Biochemist: What surface of the target does the binder cover?

Structural biologist: A largely helical patch, hydrophobic with charged residues around it, on an FAD/FMN-containing dehydrogenase from Campylobacterales. All structures and outcomes here are computed from models of the complex, not measured.

Biochemist: The target sequence is: MKKYLLAALVLSVTLFADIKVGDAFPKITLQDQFGKAHMLSRQDRLILMAFEKDVSIGLSDYLKNKGNTFLSQYHARFISDISSMPSFITSMFALPKMRKYPFPLLLIRDDSGKIFDRREGKITVYTLKNFKVSSVKFLTVKDLDAIFRRP

The starting minibinder, our first template, is: MSEEERERRKRLAERMADIARESGWLEYLDKDDLSEDELYDLMEEIALKYLNEETVEEVEAEL

Predicted complex (target, then binder):
């Protein structure tokens, strides 16, 4: 009886190992579309994550019209989870297209992205202060001008 | 390349084309104006000419 209750609690904790307000953001290093490694750091204030291809496309279209320094100006990172993309599609078609973007696009290609919150059709936006999560929002492209209004 | 390996790669190309068509990736990649025959020819070219033996095995495992 007690053994099964403890096992159930352990399973519940591992299934809900998500990132909440007040948590330290995970220390991750991701490659961009050129294979260059980027480590997230204490200077990062906004993490914008896309977990669906239409969300990633919409965010990419928004950002490609902002110029090549826009993300760095706002201490922001764009992370796209492409783990569901077949490798031949990634290598032969997607990466060449992404290399034309004027910004670094950080790519999750394995299953490590499942620790992050998401909502269908939404961009996940973590706001960080000293690498701790101060807010989590689920936004559309229409909402982005409001979050990028202030430097 | 042996005839046996060439036939393996042609079968792989058919599956690659089916995945590309069914998943909606063609529209994302600006390839939605290809006919079915053109799509299969493109995937066959990739499978025969651009995938090495190690990569063929990796792609097969994914499909």
């Amino acid at each position: 009886m007690k053994k099964y209750l403890l096992a159930a609690l352990v399973l519940s904790v591992t299934l809900f190992a998500d990132i909440k307000v007040g948590d330290a953001f995970p220390k991750i290093t991701l490659q961009d579309q050129f294979g260059k490694a980027h480590m997230l750091s204490r200077q990062d204030r906004l993490i914008l994550m896309a977990f669906e291809k239409d969300v990633s496309i919409g965010l990419s279209d928004y950002l490609k019209n902002k110029g090549n320094t826009f993300l760095s100006q706002y201490h922001a990172r764009f992370i796209s989870d492409i783990s569901s993309m077949p490798s031949f599609i990634t290598s032969m078609f997607a990466l060449p297209k992404m290399r034309k973007y004027p910004f670094p696009l950080l790519l999750i290609r394995d299953d490590s992205g499942k620790i992050f919150d998401r909502r269908e059709g939404k961009i996940t936006v973590y706001t960080l202060k000293n690498f701790k999560v101060s807010s989590v929002k689920f936004l559309t492209v229409k909402d982005l001008d409001a979050i990028f209004r202030r430097p | 390349m042996s005839e046996e390996e060439r036939e393996r790669r042609k079968r792989l190309a058919e599956r690659m084309a089916d995945i590309a068509r069914e998943s909606g990736w063609l529209e994302y990649l600006d390839k939605d104006d290809l006919s079915e025959d053109e799509l299969y020819d493109l995937m066959e070219e990739i499978a025969l000419k651009y995938l090495n033996e190690e990569t063929v095995e990796e792609v097969e495992a994914e499909l």

Is weaker binding predicted for the binder substitutions M16I and I46Y together?

Structural biologist: Yes, weaker binding is predicted. In the template, M16 on helix 1 touches target F88, and I46 on helix 2 meets target M92 and F93. The mutant cannot be placed reliably, so its contacts are unknown.

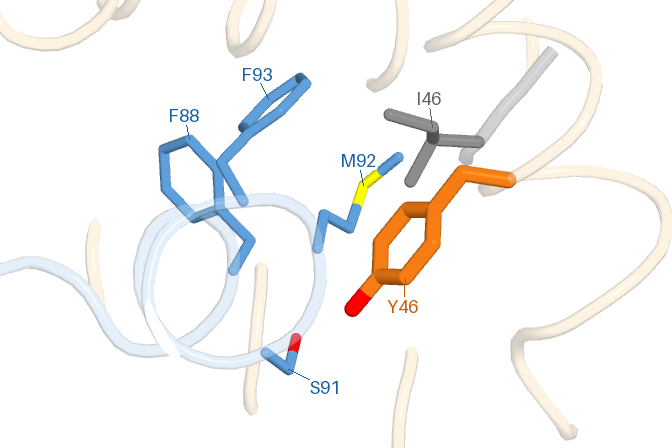
I46Y near target F88, M92 and F93, with the old side chain gray, the new one orange and target residues blue. Each close-up shows one of several predicted models, with close polar atoms joined by dashes; a bond that most other predictions lack is treated as absent in the text.

Biochemist: Is Y28K with L42R bad news for predicted binding?

Structural biologist: Yes, predicted binding suffers badly. Loop residue Y28 lies against target I57, its backbone hydrogen-bonded to target K97, while L42 on helix 2 covers target F93. The mutant's pose is uncertain, but positive charges plausibly suit neither greasy partners nor nearby lysines.

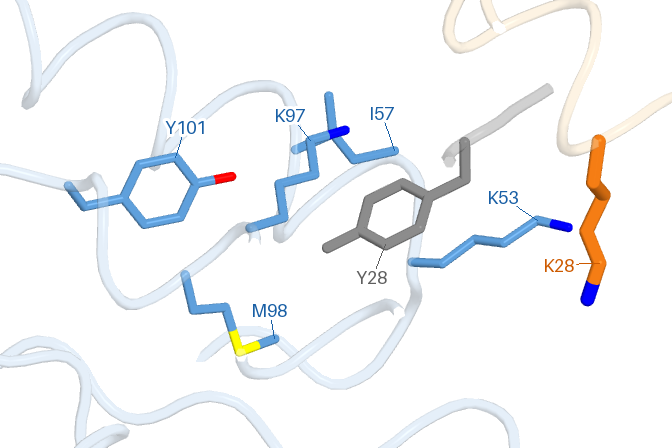
Y28K, overlaid on the template's pose, near target K53, I57 and K97.

Biochemist: With V59S and L63W, would the complex be more or less stable?

Structural biologist: Less stable, the prediction says. V59 on helix 3 and the terminal L63 both contact target F88. Serine offers less nonpolar surface and tryptophan needs more room, but without a trustworthy pose either explanation is tentative.

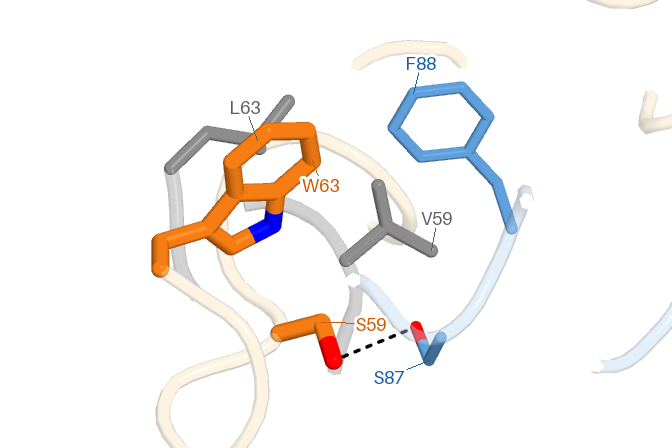
V59S and L63W beside target S87 and F88.

Biochemist: Should we expect G24S with K31F to weaken binding?

Structural biologist: Yes, a considerable loss is expected. In the binder's loop, G24 grazes target K53 and K31 rests on target F93. Phenylalanine sounds a natural partner for F93, but no dependable pose emerges, and the two effects cannot be separated.

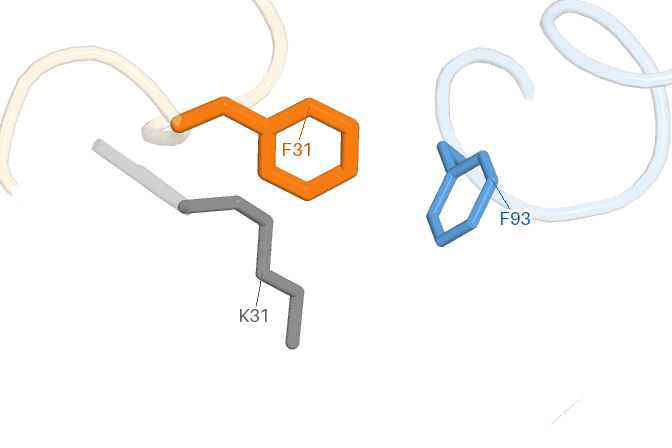
K31F beside target F93.

Biochemist: Do S23G and L29F spell trouble?

Structural biologist: No, predicted binding rises, and this mutant becomes the template. Position 23, ending helix 1, loses its backbone hydrogen bond to target K53. In the loop, L29 touched target I89 and F93, whereas F29 touches only F93. Binder Y28 loses its bond to K97 and K31 leaves F93, but I19 reaches target F88, and E27 forms a salt bridge with K53, albeit near the like-charged target D54. Aromatic packing may help, though neither substitution is isolated.

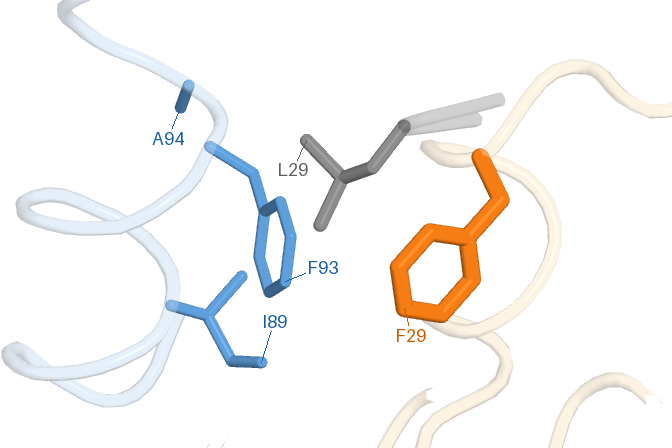
L29F near target I89, F93 and A94.

Biochemist: Would Y50M make the complex more or less stable?

Structural biologist: Less stable, as modelled. Either side chain reaches target M92 from helix 2, but binder Y28 loses target F93 and V59 loses target F88. The ring may help hold the binder in position.

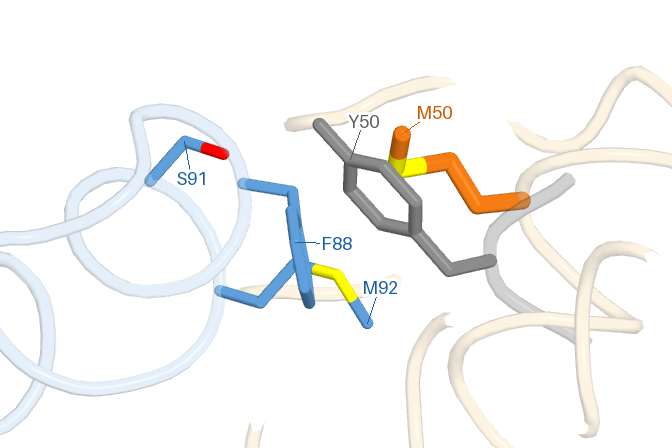
Y50M near target F88, S91 and M92.

Biochemist: Would one expect poorer binding with E27I and E58K?

Structural biologist: No, much better binding is predicted, and both enter the template. Loop residue 27 trades its salt bridge for packing against target K53, D54 and I57, and binder G23 regains the backbone bond to K53. On helix 3, E58 had no persistent contact, and K58 only brushes target S87. Relieving repulsion from D54 while covering I57 is a plausible reason, but K58 may contribute.

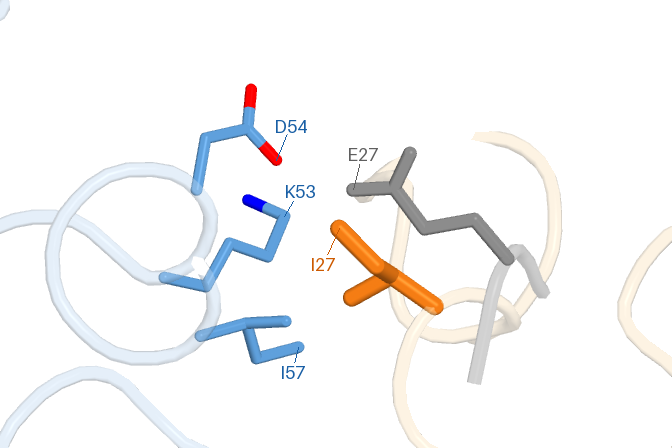
E27I beside target K53, D54 and I57.

Biochemist: Is Y28L with M43L bad news?

Structural biologist: Yes, computed binding falls. Y28 by now spans target K53, I57, M85, F93, A94 and M98, of which leucine keeps only I57 and M85. Position 43 on helix 2 retains F93. Binder M16 and L63 gain contacts, but these seemingly cannot replace the broad ring.

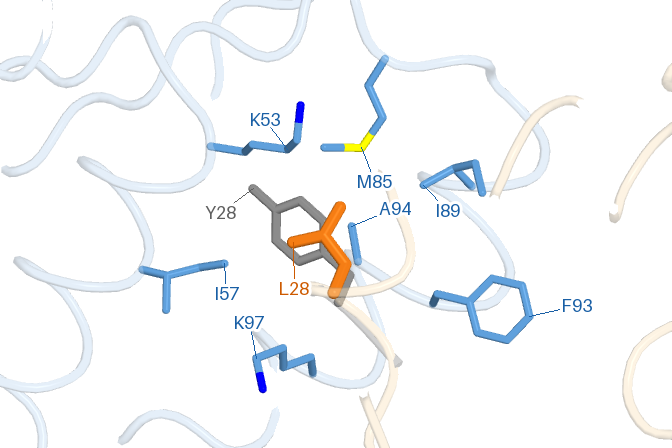
Y28L near target I57, M85, F93 and A94.

Biochemist: What would M16V do to the stability of the complex?

Structural biologist: It is predicted to lower it sharply. Methionine reaches target F88, and the valine mutant has no reliable pose. A short, branched side chain may fall short of F88 and sit poorly in the helix.

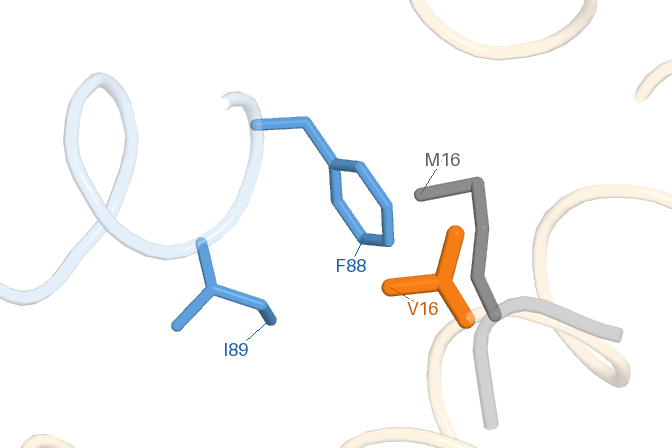
M16V near target F88 and I89.

Biochemist: Is I19R expected to bind less well than the template?

Structural biologist: No, comparable binding is expected, and the template stays. On helix 1, I19 packs against target P86 and F88, while arginine just skims P86. New contacts from binder M43, Y50 and K58 may compensate.

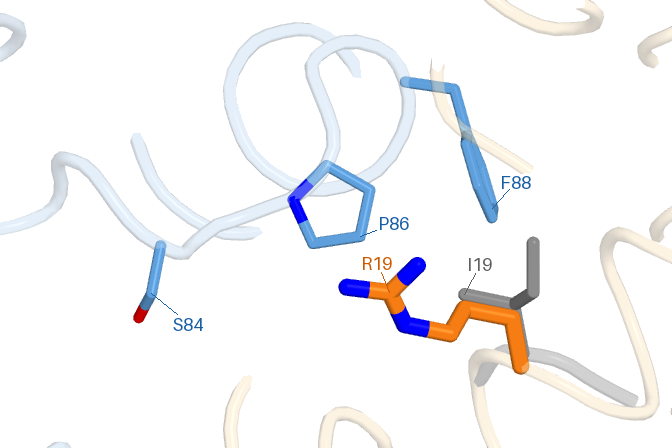
I19R near target S84, P86 and F88.

Biochemist: Do A20F and Y50F hurt modelled binding?

Structural biologist: Yes, badly, by prediction. A20 on helix 1 hardly reaches target I89, whereas F20 meets F88, I89 and F93. Position 50 has no lasting target contact before or after. Binder F29, L42 and I46 each lose a contact, so the added ring may wedge them away.

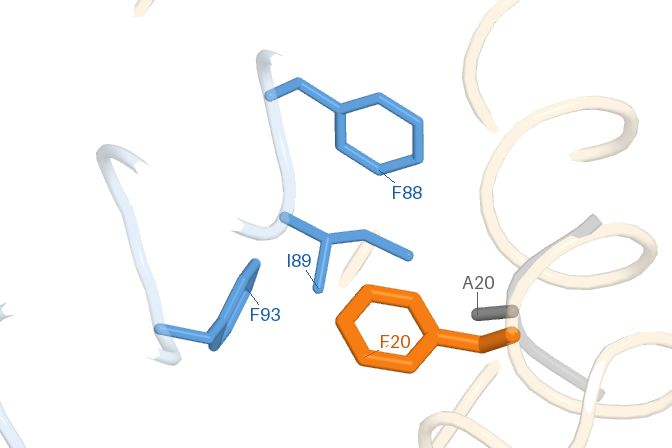
A20F among target F88, I89 and F93.

Biochemist: Would G24S with W25T leave the complex more or less stable?

Structural biologist: Far less stable in the model, with no convincing pose. G24 only skirts target K53, but W25 spreads from the loop over K53, S84, M85, P86 and I89, more than threonine could cover. Still, both mutants containing G24S fare badly, so glycine's flexibility may matter too.

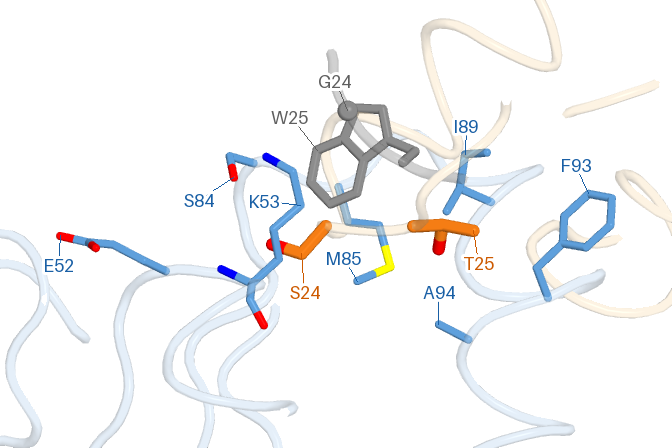
W25T and G24S, overlaid on the template's pose, near target K53, S84, M85 and I89.

Biochemist: Is weaker binding expected from F29N?

Structural biologist: Yes, that is the prediction. F29 contacts target I89 and F93 in this template, and asparagine keeps only F93. Despite gains by binder Y28, M43 and Y50, a polar amide probably suits this oily spot poorly.

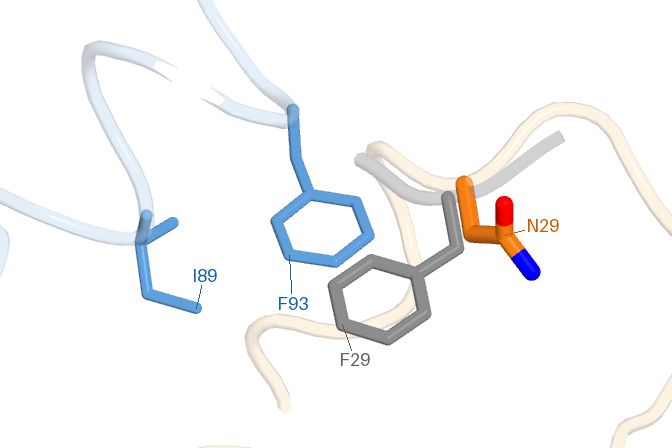
F29N beside target I89 and F93.

Biochemist: Is M16F bad news?

Structural biologist: Yes, predicted binding drops steeply. The ring still touches target F88, and binder Y50 gains target M92, but V59 loses F88 and E62 loses its packing on target S87. Perhaps the bulk displaces helix 3. Given the valine result, position 16 seems to need both reach and flexibility.

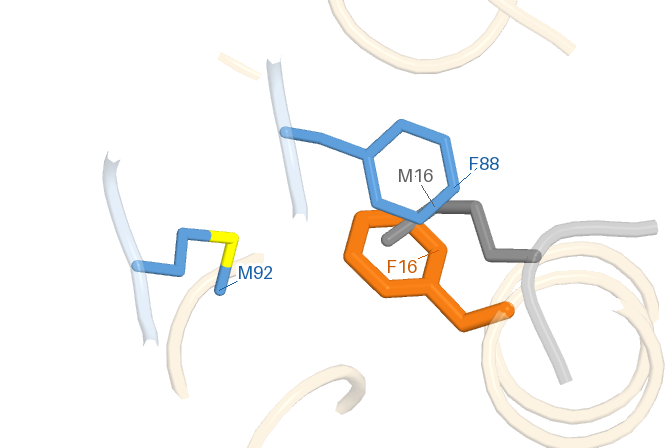
M16F near target F88 and M92.

Biochemist: Would L63I make the complex more or less stable?

Structural biologist: More stable, as computed, so it joins the template. The terminal leucine now scarcely touches target F88, while isoleucine settles against it. Binder M16 gains target M92 and M43 gains F88, though I46 loses M92. The different branching may fit the ring better.

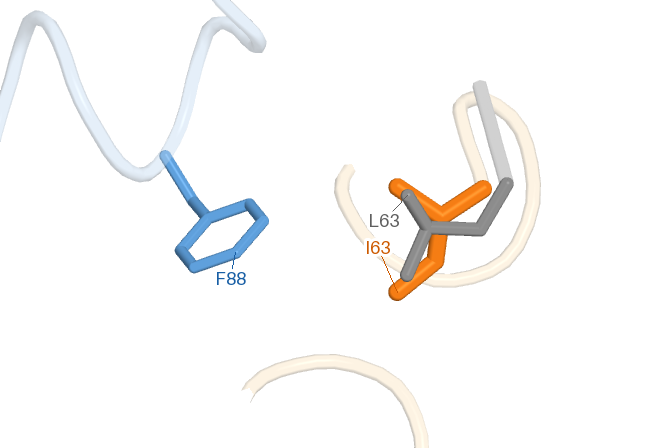
L63I beside target F88.

Biochemist: Is I27F with E62R expected to weaken binding?

Structural biologist: Yes, a large loss is predicted. F27 keeps target I57 and adds a backbone hydrogen bond to K97, but leaves K53 and D54. On helix 3, E62 contacts target P86 and hydrogen-bonds to the side chain and backbone of S87; arginine, lacking the carboxylate, keeps none of this. Binder M16, M43 and I63 also lose contacts. Either substitution could be responsible.

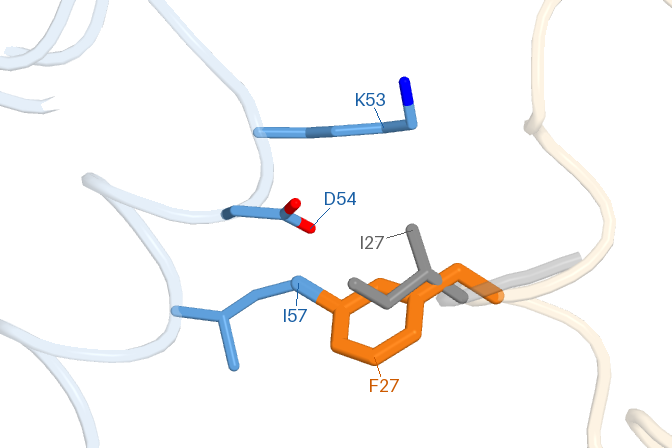
I27F near target K53, D54 and I57.

Biochemist: Which design comes out best overall?

Structural biologist: The one carrying S23G, E27I, L29F, E58K and L63I, with a confidently modelled interface and far better predicted binding than the start: MSEEERERRKRLAERMADIAREGGWLIYFDKDDLSEDELYDLMEEIALKYLNEETVEKVEAEI

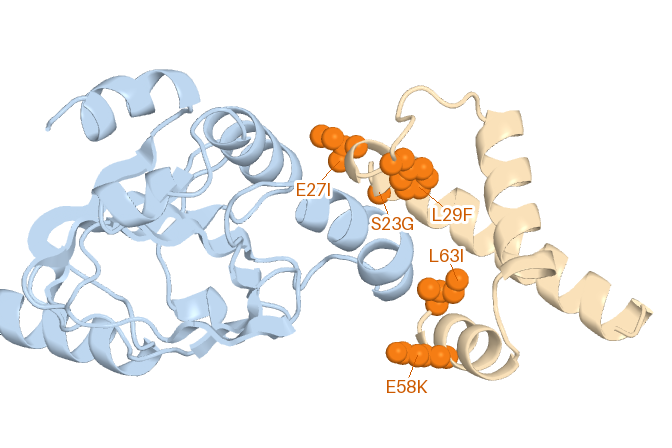
The final complex, with the target pale blue, the binder pale orange and the changed side chains as orange spheres.

Biochemist: So what does this target want from a binder?

Structural biologist: The predictions favor hydrophobic cover for target F88, from binder M16, M43, V59 and I63, and for target F93, from F29, L42, M43 and I46. They favor broad aromatic rings at binder positions 25 and 28, and isoleucine at 27 beside target D54 and I57. Polar contacts complete the modelled interface: binder E62 with target S87, the G23 backbone with K53, and D30 with K100.

Position 19 tolerates arginine, but the predictions disfavor valine or phenylalanine at 16, asparagine at 29 and methionine at 50. On the weaker evidence of paired substitutions, they also argue against bulk at 20, serine at 24, smaller side chains at 25 or 28, and positive charge at 28, 42 or 62.